Researcher: The target is a cupin type-2 domain-containing protein from Gammaproteobacteria, and the binder is an antibody Fv.

Target: MEQTNVAKQWAGRGFSCAIWTDPPGRVWADFVHDADEIVMLIDGEIEVSFRGRTLHPQPGEEVLIPAGTSHTVRNIGKTTNHWYCGYRLARSE

Starting design: VH: QVQLVQSGAEVKKTGSSVKVSCKASGYGETIDNVHWVRQAPGQALEWMGHFDDEKDEAKYNDKFKGRVTLTVDRSMSTAYMELSSLRSEDTAMYYCKTDGPGVAYWGQGTMVTVSS VL: DIVMTQSPDSLAVSLGERATINCKSSQSLFNPISLINYLTWYQQKPGQPPKLLIYWALFRASGVPDRFSGSGSGTDFTLTISSLQAEDVAVYYCQNGYKSPLTFGQGTKVEIK

Predicted starting complex, target first:
Amino acid sequence: MEQTNVAKQWAGRGFSCAIWTDPPGRVWADFVHDADEIVMLIDGEIEVSFRGRTLHPQPGEEVLIPAGTSHTVRNIGKTTNHWYCGYRLARSE
Amino acid sequence: QVQLVQSGAEVKKTGSSVKVSCKASGYGETIDNVHWVRQAPGQALEWMGHFDDEKDEAKYNDKFKGRVTLTVDRSMSTAYMELSSLRSEDTAMYYCKTDGPGVAYWGQGTMVTVSS
Amino acid sequence: DIVMTQSPDSLAVSLGERATINCKSSQSLFNPISLINYLTWYQQKPGQPPKLLIYWALFRASGVPDRFSGSGSGTDFTLTISSLQAEDVAVYYCQNGYKSPLTFGQGTKVEIK
Repeated sequence: MEQTNVAKQWAGRGFSCAIWTDPPGRVWADFVHDADEIVMLIDGEIEVSFRGRTLHPQPGEEVLIPAGTSHTVRNIGKTTNHWYCGYRLARSE
Repeated sequence: QVQLVQSGAEVKKTGSSVKVSCKASGYGETIDNVHWVRQAPGQALEWMGHFDDEKDEAKYNDKFKGRVTLTVDRSMSTAYMELSSLRSEDTAMYYCKTDGPGVAYWGQGTMVTVSS
Repeated sequence: DIVMTQSPDSLAVSLGERATINCKSSQSLFNPISLINYLTWYQQKPGQPPKLLIYWALFRASGVPDRFSGSGSGTDFTLTISSLQAEDVAVYYCQNGYKSPLTFGQGTKVEIK
């Protein structure tokens, strides 16, 4: 799905939409963000872990990571992967 | 988690070249999309360029106009910045950095002193 | 080139008081596809490399205290320290992350009044 289409869908839900690229073996361990986050694989392989869960979403499957939740993202594949990252734009203050 | 370790301080003469290394270490880390930033003593930060690993090419600040060459040795997890035709105004602290989601990793800096 | 202009150049604030730093870009840093403003804030203490505070104008980096916040969009951005602490004495930089060259502001020095 092209970024323009995903970006429009996510914008309608109040989320930004950027692409992130990880080489094989990249680990982003124990990250915490102030906003809800959507992660969605474009190609390659990805592992997402939070709250004692470990997920291996397929391309196009969204993973919602609530604000304030420690999470880990890994490229468990043998190739460079690409994935969408969206943050909820409106903060509850 | 990720450390960027830069080569040691250098003293160079005007007209010569310097090559600064930046080695990534840490669990599961490779050198990827490294930016180079310098800071003259008492001055602001200045972006020099970055190496785009996916495209296997560098992008430069035109201010340096062909004097900067950025390369990567992936087998050594090391990025390099070479600055040629050194001038006294190139005296600065040189930093490498790489970015992650919500995090930035900076090298410790390499002081390059250029004298006539 | 996108010119990044910070104000003020220096700022003295009493402990526990609010510090406000402004950053203005000569061109919009907003991408209408991603809905991201590509503006980054850094803190730099003497003798240290810069430290990431705020990315994409709004989001606090992991481990950055809650007293730091970013706001703004387009060409006008603000870093706020809600209750200044002694360890916040530093120079603060904004950076354009949208288009090369990825220019920095001139810096704002924050001191205890």

How does it sit?

Modeller: All structures and outcomes here come from computation, not experiment. Numbering is sequential along each chain; H: and L: mark the antibody's heavy and light chains, and unprefixed residues are the target's.

H:Pro101 and H:Val103 in CDR-H3 cover an aromatic patch of Trp20, Trp28, Phe31 and Trp83. CDR-H1 holds Arg26 through salt bridges from H:Glu29 and H:Asp32 and a backbone hydrogen bond involving H:Thr30. CDR-L1 lies along Ser16 to Ala18, while L:Tyr55, L:Trp56 and L:Phe59 gather around Tyr87, and L:Arg60 pairs with Asp34. This is our initial template, the best design so far, against which a trial is judged.

Researcher: What does L:Ile36Thr/L:Tyr55Asp/L:Phe59Trp do?

Modeller: The variant is far less likely to bind, by the model, and cannot be placed reliably. In the template, L:Ile36 rests against Ser16 and Ala18, framework L:Tyr55 hydrogen-bonds to His33 and Tyr87, and L:Phe59 covers Ala35 and Tyr87. Aspartate removes a ring and brings a negative charge near Asp34, which may hurt, but no single mutation can be blamed.

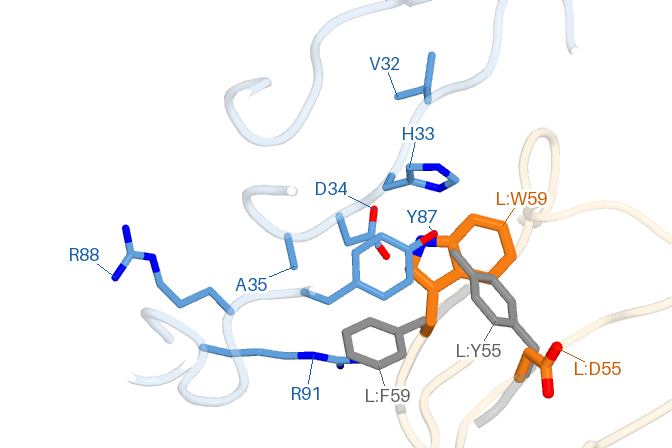
L:Phe59Trp and L:Tyr55Asp laid onto the earlier pose near His33, Asp34 and Tyr87, with old side chains gray, new ones orange and target residues blue. Only one of the repeated predictions is pictured each time, with dashes for its possible hydrogen bonds; only those that persist from model to model count as bonds in the text.

Researcher: And L:Leu35Arg, in CDR-L1?

Modeller: Predicted binding is greatly reduced, and the pose is uncertain. The leucine sits against Ala11, on a helix, and Leu89, in a loop. Those nonpolar neighbours presumably cannot compensate for burying a charge.

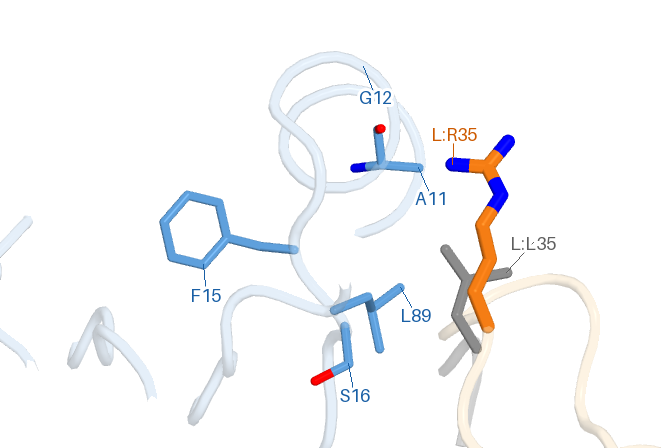
L:Leu35Arg laid onto the earlier pose beside Ala11, Phe15 and Leu89.

Researcher: What about H:Gly28Asp, in CDR-H1?

Modeller: Predicted binding is essentially unchanged. The glycine only grazes Gly25 and Arg26, whereas aspartate leans on Arg26 and forms a salt bridge. That arginine already has acidic partners, so another may add little. The template keeps glycine.

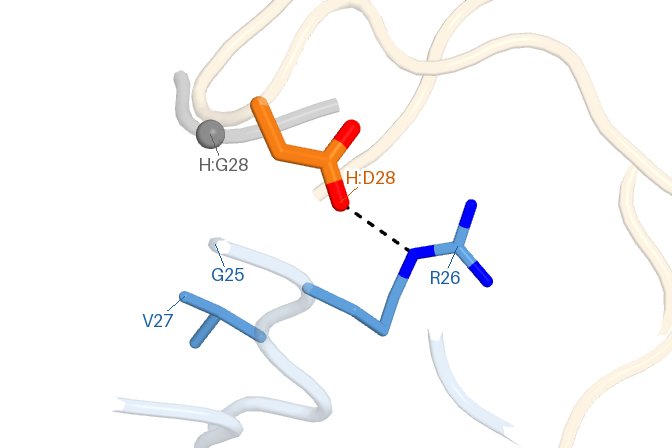
H:Gly28Asp with Gly25, Arg26 and Val27.

Researcher: How does L:Trp56Tyr fare, in CDR-L2?

Modeller: The modelled interface improves, and this becomes the template. Tryptophan contacts Ala18 and Tyr87; tyrosine retains only Tyr87. Hydrogen bonds from L:Tyr55 to Tyr87 and from L:Ser62 to the Val32 backbone also disappear. The smaller ring may fit more easily, but the contacts do not explain the gain.

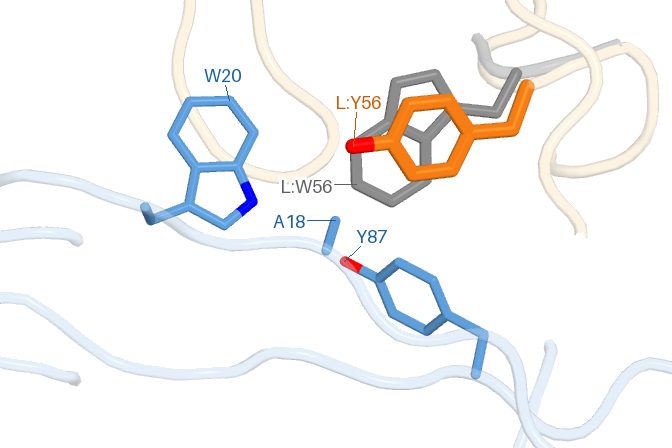
L:Trp56Tyr with Ala18, Trp20 and Tyr87.

Researcher: What comes of H:Glu29Met/L:Ile33Leu?

Modeller: It is about as likely to bind as the template, by the model, and is not kept. In this template H:Glu29 has no lasting target contact, and methionine merely brushes Arg26. In CDR-L1, leucine rests on Thr4 and Ala7, where isoleucine only skims Ala7, without evident benefit.

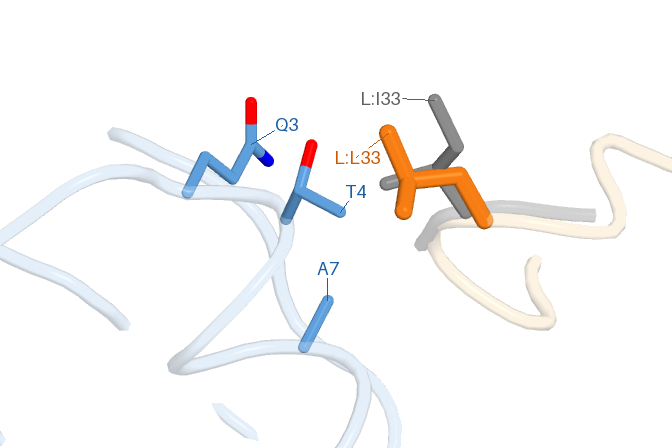
L:Ile33Leu with Gln3, Thr4 and Ala7.

Researcher: And H:Lys55Glu/L:Ile33Leu?

Modeller: No real change in affinity is expected, so the template stands. Neither lysine nor glutamate at H:55, in CDR-H2, engages the target consistently. Here the leucine just grazes Ala7, as isoleucine does.

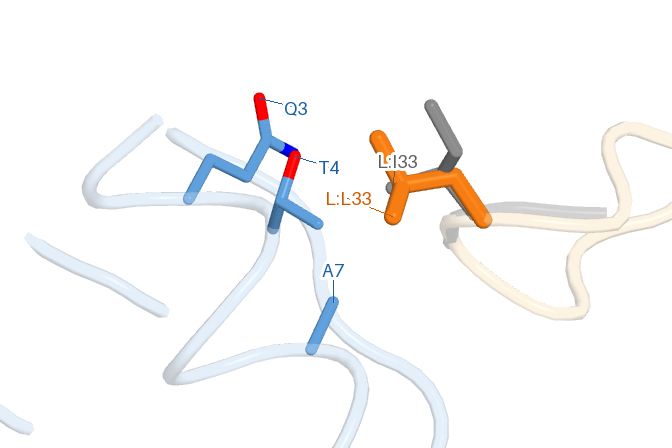
L:Ile33Leu near Gln3, Thr4 and Ala7.

Researcher: What happens with L:Ser62Met/L:Gly97Leu/L:Leu102Tyr?

Modeller: This variant is predicted to bind more tightly, and all three mutations enter the template. Serine at L:62 hardly reaches Val32, while methionine lies against both Phe31 and Val32. A flexible nonpolar chain suits that surface and is a plausible source of the gain. However, the CDR-L3 positions L:97 and L:102, though lacking stable target contacts before or after, could help shape the loops, so the credit stays shared.

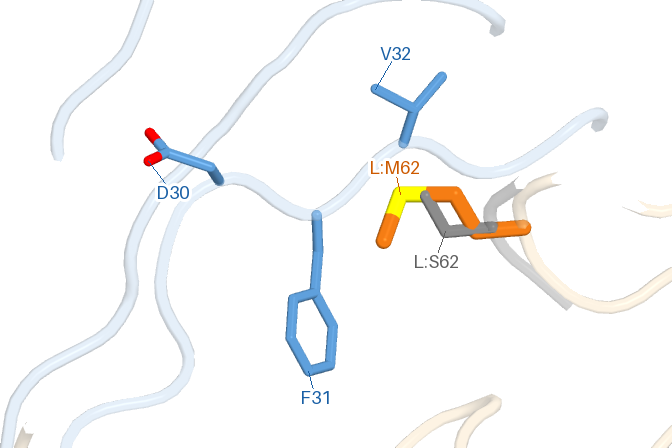
L:Ser62Met with Asp30, Phe31 and Val32.

Researcher: What does L:Ile33Leu do alone?

Modeller: Predicted binding stays level, and isoleucine remains. It lightly touches Thr4 and Ala7, and leucine only Ala7. This peripheral position seems indifferent to the choice between the isomers.

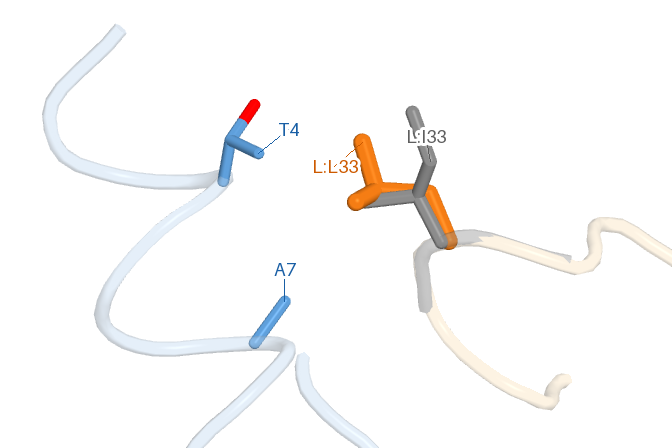
L:Ile33Leu with Thr4 and Ala7.

Researcher: And H:Glu29Met/H:Lys55Glu together?

Modeller: The pair is expected to enhance affinity and joins the template. Methionine brushes Arg26 where glutamate had no steady partner, and H:55 still makes no consistent contact. The gains appear nearby: H:Gly28 forms a backbone-to-backbone hydrogen bond with Val27, and H:Thr30 settles against Arg26. CDR-H1 may therefore sit better along that strand. Each mutation was neutral alongside L:Ile33Leu on an earlier template, so neither can claim the gain alone.

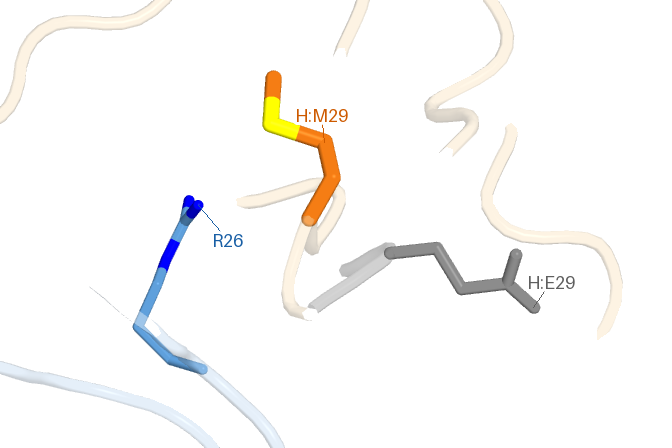
H:Glu29Met beside Arg26.

Researcher: How about H:Tyr27Met/H:Asp99Tyr/H:Gly100Thr?

Modeller: The modelled interface deteriorates sharply. H:Tyr27 lies on Val27 and hydrogen-bonds to Arg74; methionine does neither. In CDR-H3, tyrosine at H:99 loses the aspartate's faint contact with Trp20 and Trp28, while threonine at H:100 presses on those rings more than glycine does. L:Ile33 gains contact with Gln3, but H:Gly28 and H:Thr30 lose their backbone bonds to Val27 and Arg26. The loosened CDR-H1 probably matters, though the mutations' effects cannot be separated.

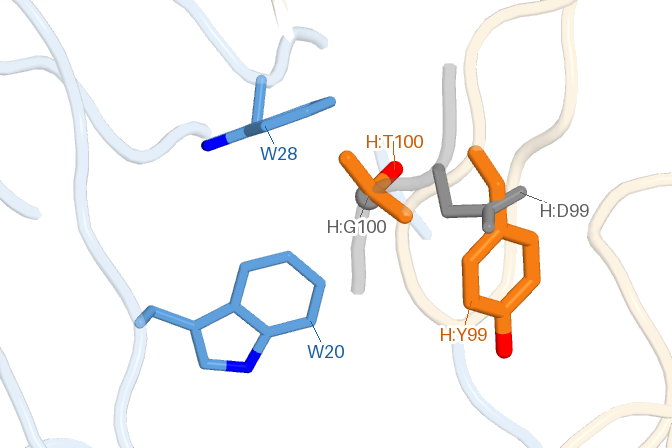
H:Gly100Thr and H:Asp99Tyr with Trp20 and Trp28.

Researcher: What follows from H:Gly100Arg/H:Gly102Arg/L:Leu35Phe?

Modeller: It is predicted to bind much more weakly. The glycines make only glancing contacts. Arginine at H:100 meets Trp20 and Trp28, bonds to the Thr21 backbone and pairs with Asp22, but approaches the like-charged Arg26. Arginine at H:102 meets Trp20, hydrogen-bonds to His33 and Tyr87, and pairs with Glu37. Phenylalanine at L:35 keeps Ala11 and loses Leu89.

Although the light chain gains contacts elsewhere, CDR-H1 loses its hold on Val27 and its packing against Pro23. I infer that the bulky arginines displace the heavy chain, at a cost their salt bridges cannot repay.

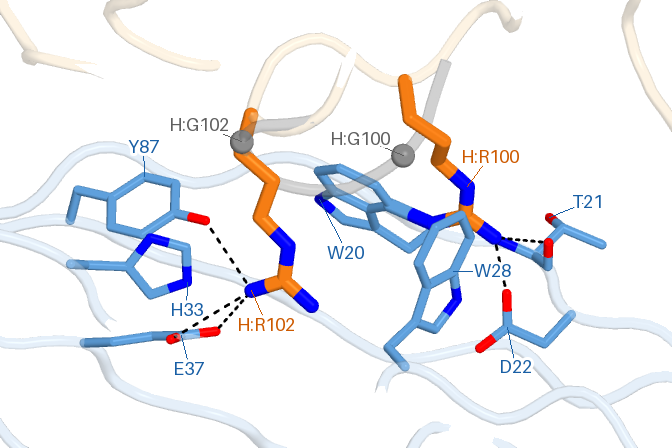
H:Gly102Arg and H:Gly100Arg among Trp20, Asp22, Trp28, His33 and Glu37.

Researcher: And L:Leu35Phe by itself?

Modeller: Predicted binding is practically unchanged, and leucine stays. The ring again contacts Ala11 without Leu89, and L:Ile33 picks up Gln3. Since phenylalanine is tolerated, the arginines are the likelier cause of the preceding loss.

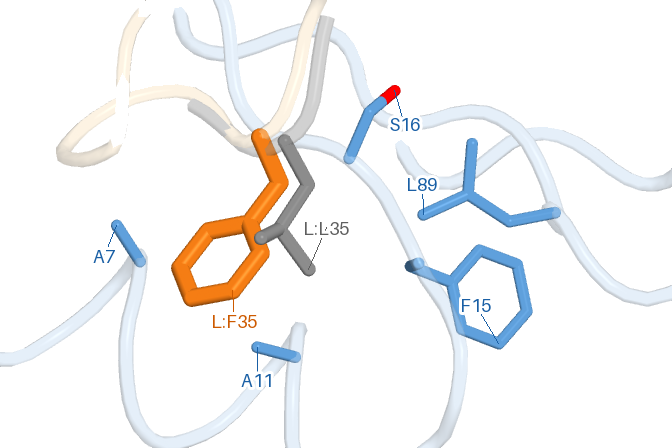
L:Leu35Phe with Ala11, Phe15 and Leu89.

Researcher: What is the effect of H:Val103Trp?

Modeller: It is expected to reduce affinity. Valine fits against both Trp28 and Phe31, while tryptophan contacts only Phe31. The large ring probably cannot occupy the space that a compact branched side chain fills.

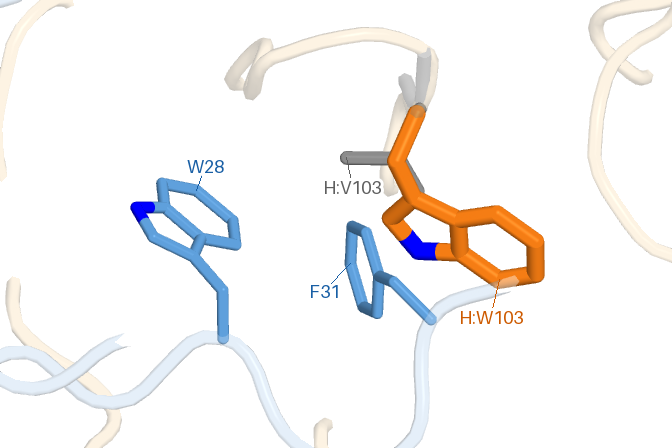
H:Val103Trp with Trp28 and Phe31.

Researcher: And H:Asp32Glu?

Modeller: The modelled interface holds steady, so aspartate is retained. Both acids rest on Pro23 and form the salt bridge with Arg26, suggesting that the site can absorb an extra methylene.

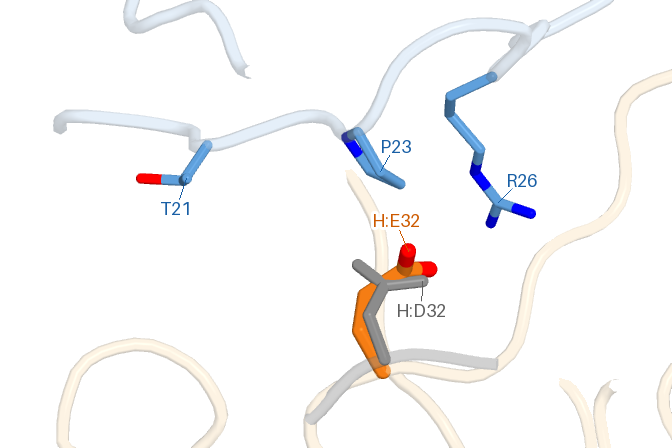
H:Asp32Glu with Thr21, Pro23 and Arg26.

Researcher: What about L:Leu35Val?

Modeller: By the model, it is neither more nor less likely to bind, and the template is unaltered. Valine keeps Leu89 but loses Ala11, while L:Ile33 gains Gln3. Taken with phenylalanine and arginine, this suggests that nonpolar character matters more here than size.

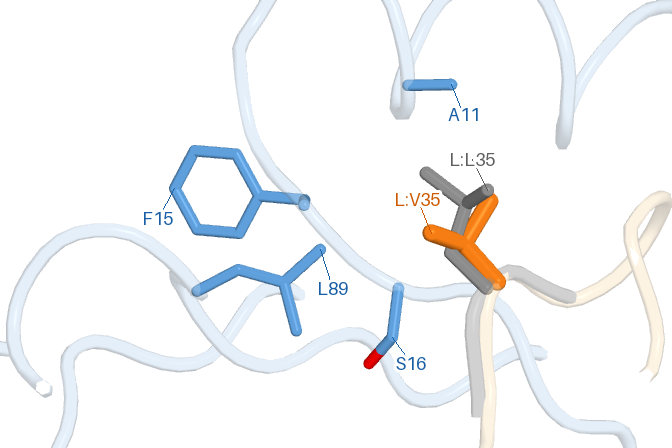
L:Leu35Val with Ala11, Phe15 and Leu89.

Researcher: How does H:Glu54Tyr/H:Pro101Leu turn out?

Modeller: Predicted binding falls steeply. H:Glu54, in CDR-H2, hydrogen-bonds to Thr21 and His82, while tyrosine finds no stable partner. Leucine at H:101 keeps the proline's contacts with Trp20, Trp28 and Trp83 and adds Phe31, yet CDR-H1 again slips from Val27 and Pro23. Losing the polar anchor, proline's rigidity or both could be responsible.

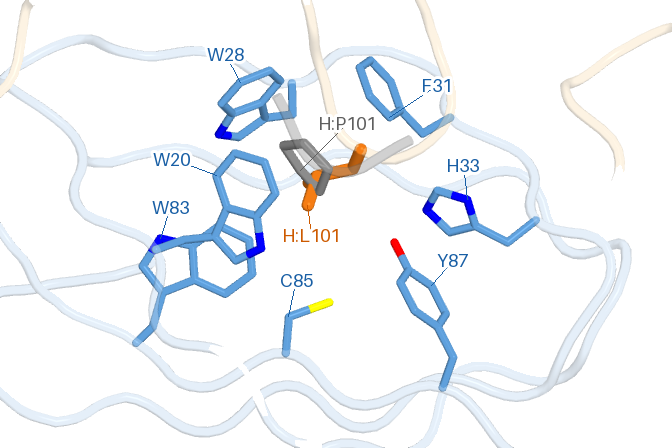
H:Pro101Leu among Trp20, Trp28, Phe31 and Trp83.

Researcher: Which design is best overall?

Modeller: The one carrying H:Glu29Met/H:Lys55Glu/L:Trp56Tyr/L:Ser62Met/L:Gly97Leu/L:Leu102Tyr. It is predicted to bind far more tightly than the start, with a confidently modelled interface.

Final design: VH: QVQLVQSGAEVKKTGSSVKVSCKASGYGMTIDNVHWVRQAPGQALEWMGHFDDEEDEAKYNDKFKGRVTLTVDRSMSTAYMELSSLRSEDTAMYYCKTDGPGVAYWGQGTMVTVSS VL: DIVMTQSPDSLAVSLGERATINCKSSQSLFNPISLINYLTWYQQKPGQPPKLLIYYALFRAMGVPDRFSGSGSGTDFTLTISSLQAEDVAVYYCQNLYKSPYTFGQGTKVEIK

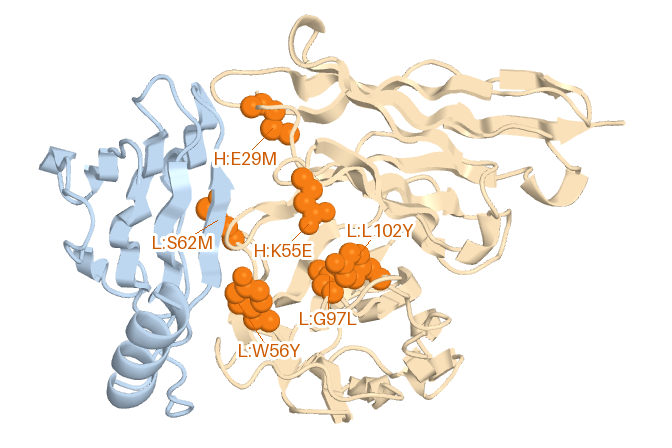
The final complex, with the target pale blue, the binder pale orange and side chains that differ from the start as orange spheres.

Researcher: So what does this target want from a binder?

Modeller: The predictions favor compact nonpolar residues on its aromatic patch, H:Pro101 and H:Val103, with glycines at H:100 and H:102. They favor CDR-H1 lying close along Arg26 and Val27, with H:Tyr27 reaching Arg74, H:Gly28 and H:Thr30 making backbone bonds, and either acid at H:32. H:Glu54 supplies hydrogen bonds to Thr21 and His82.

On the light chain, the favored design surrounds Tyr87 with aromatics at L:55, L:56 and L:59, with tyrosine preferred to tryptophan at L:56. It has a nonpolar residue at L:35, methionine at L:62 against Phe31 and Val32, and L:Arg60 paired with Asp34, although that pair is never varied.

The predictions argue against arginine at L:35, tryptophan at H:103, and combinations that crowd CDR-H3 or strip away the anchoring tyrosines and H:Glu54. Extra contacts, even salt bridges, bring no predicted benefit in variants where CDR-H1 loses its grip.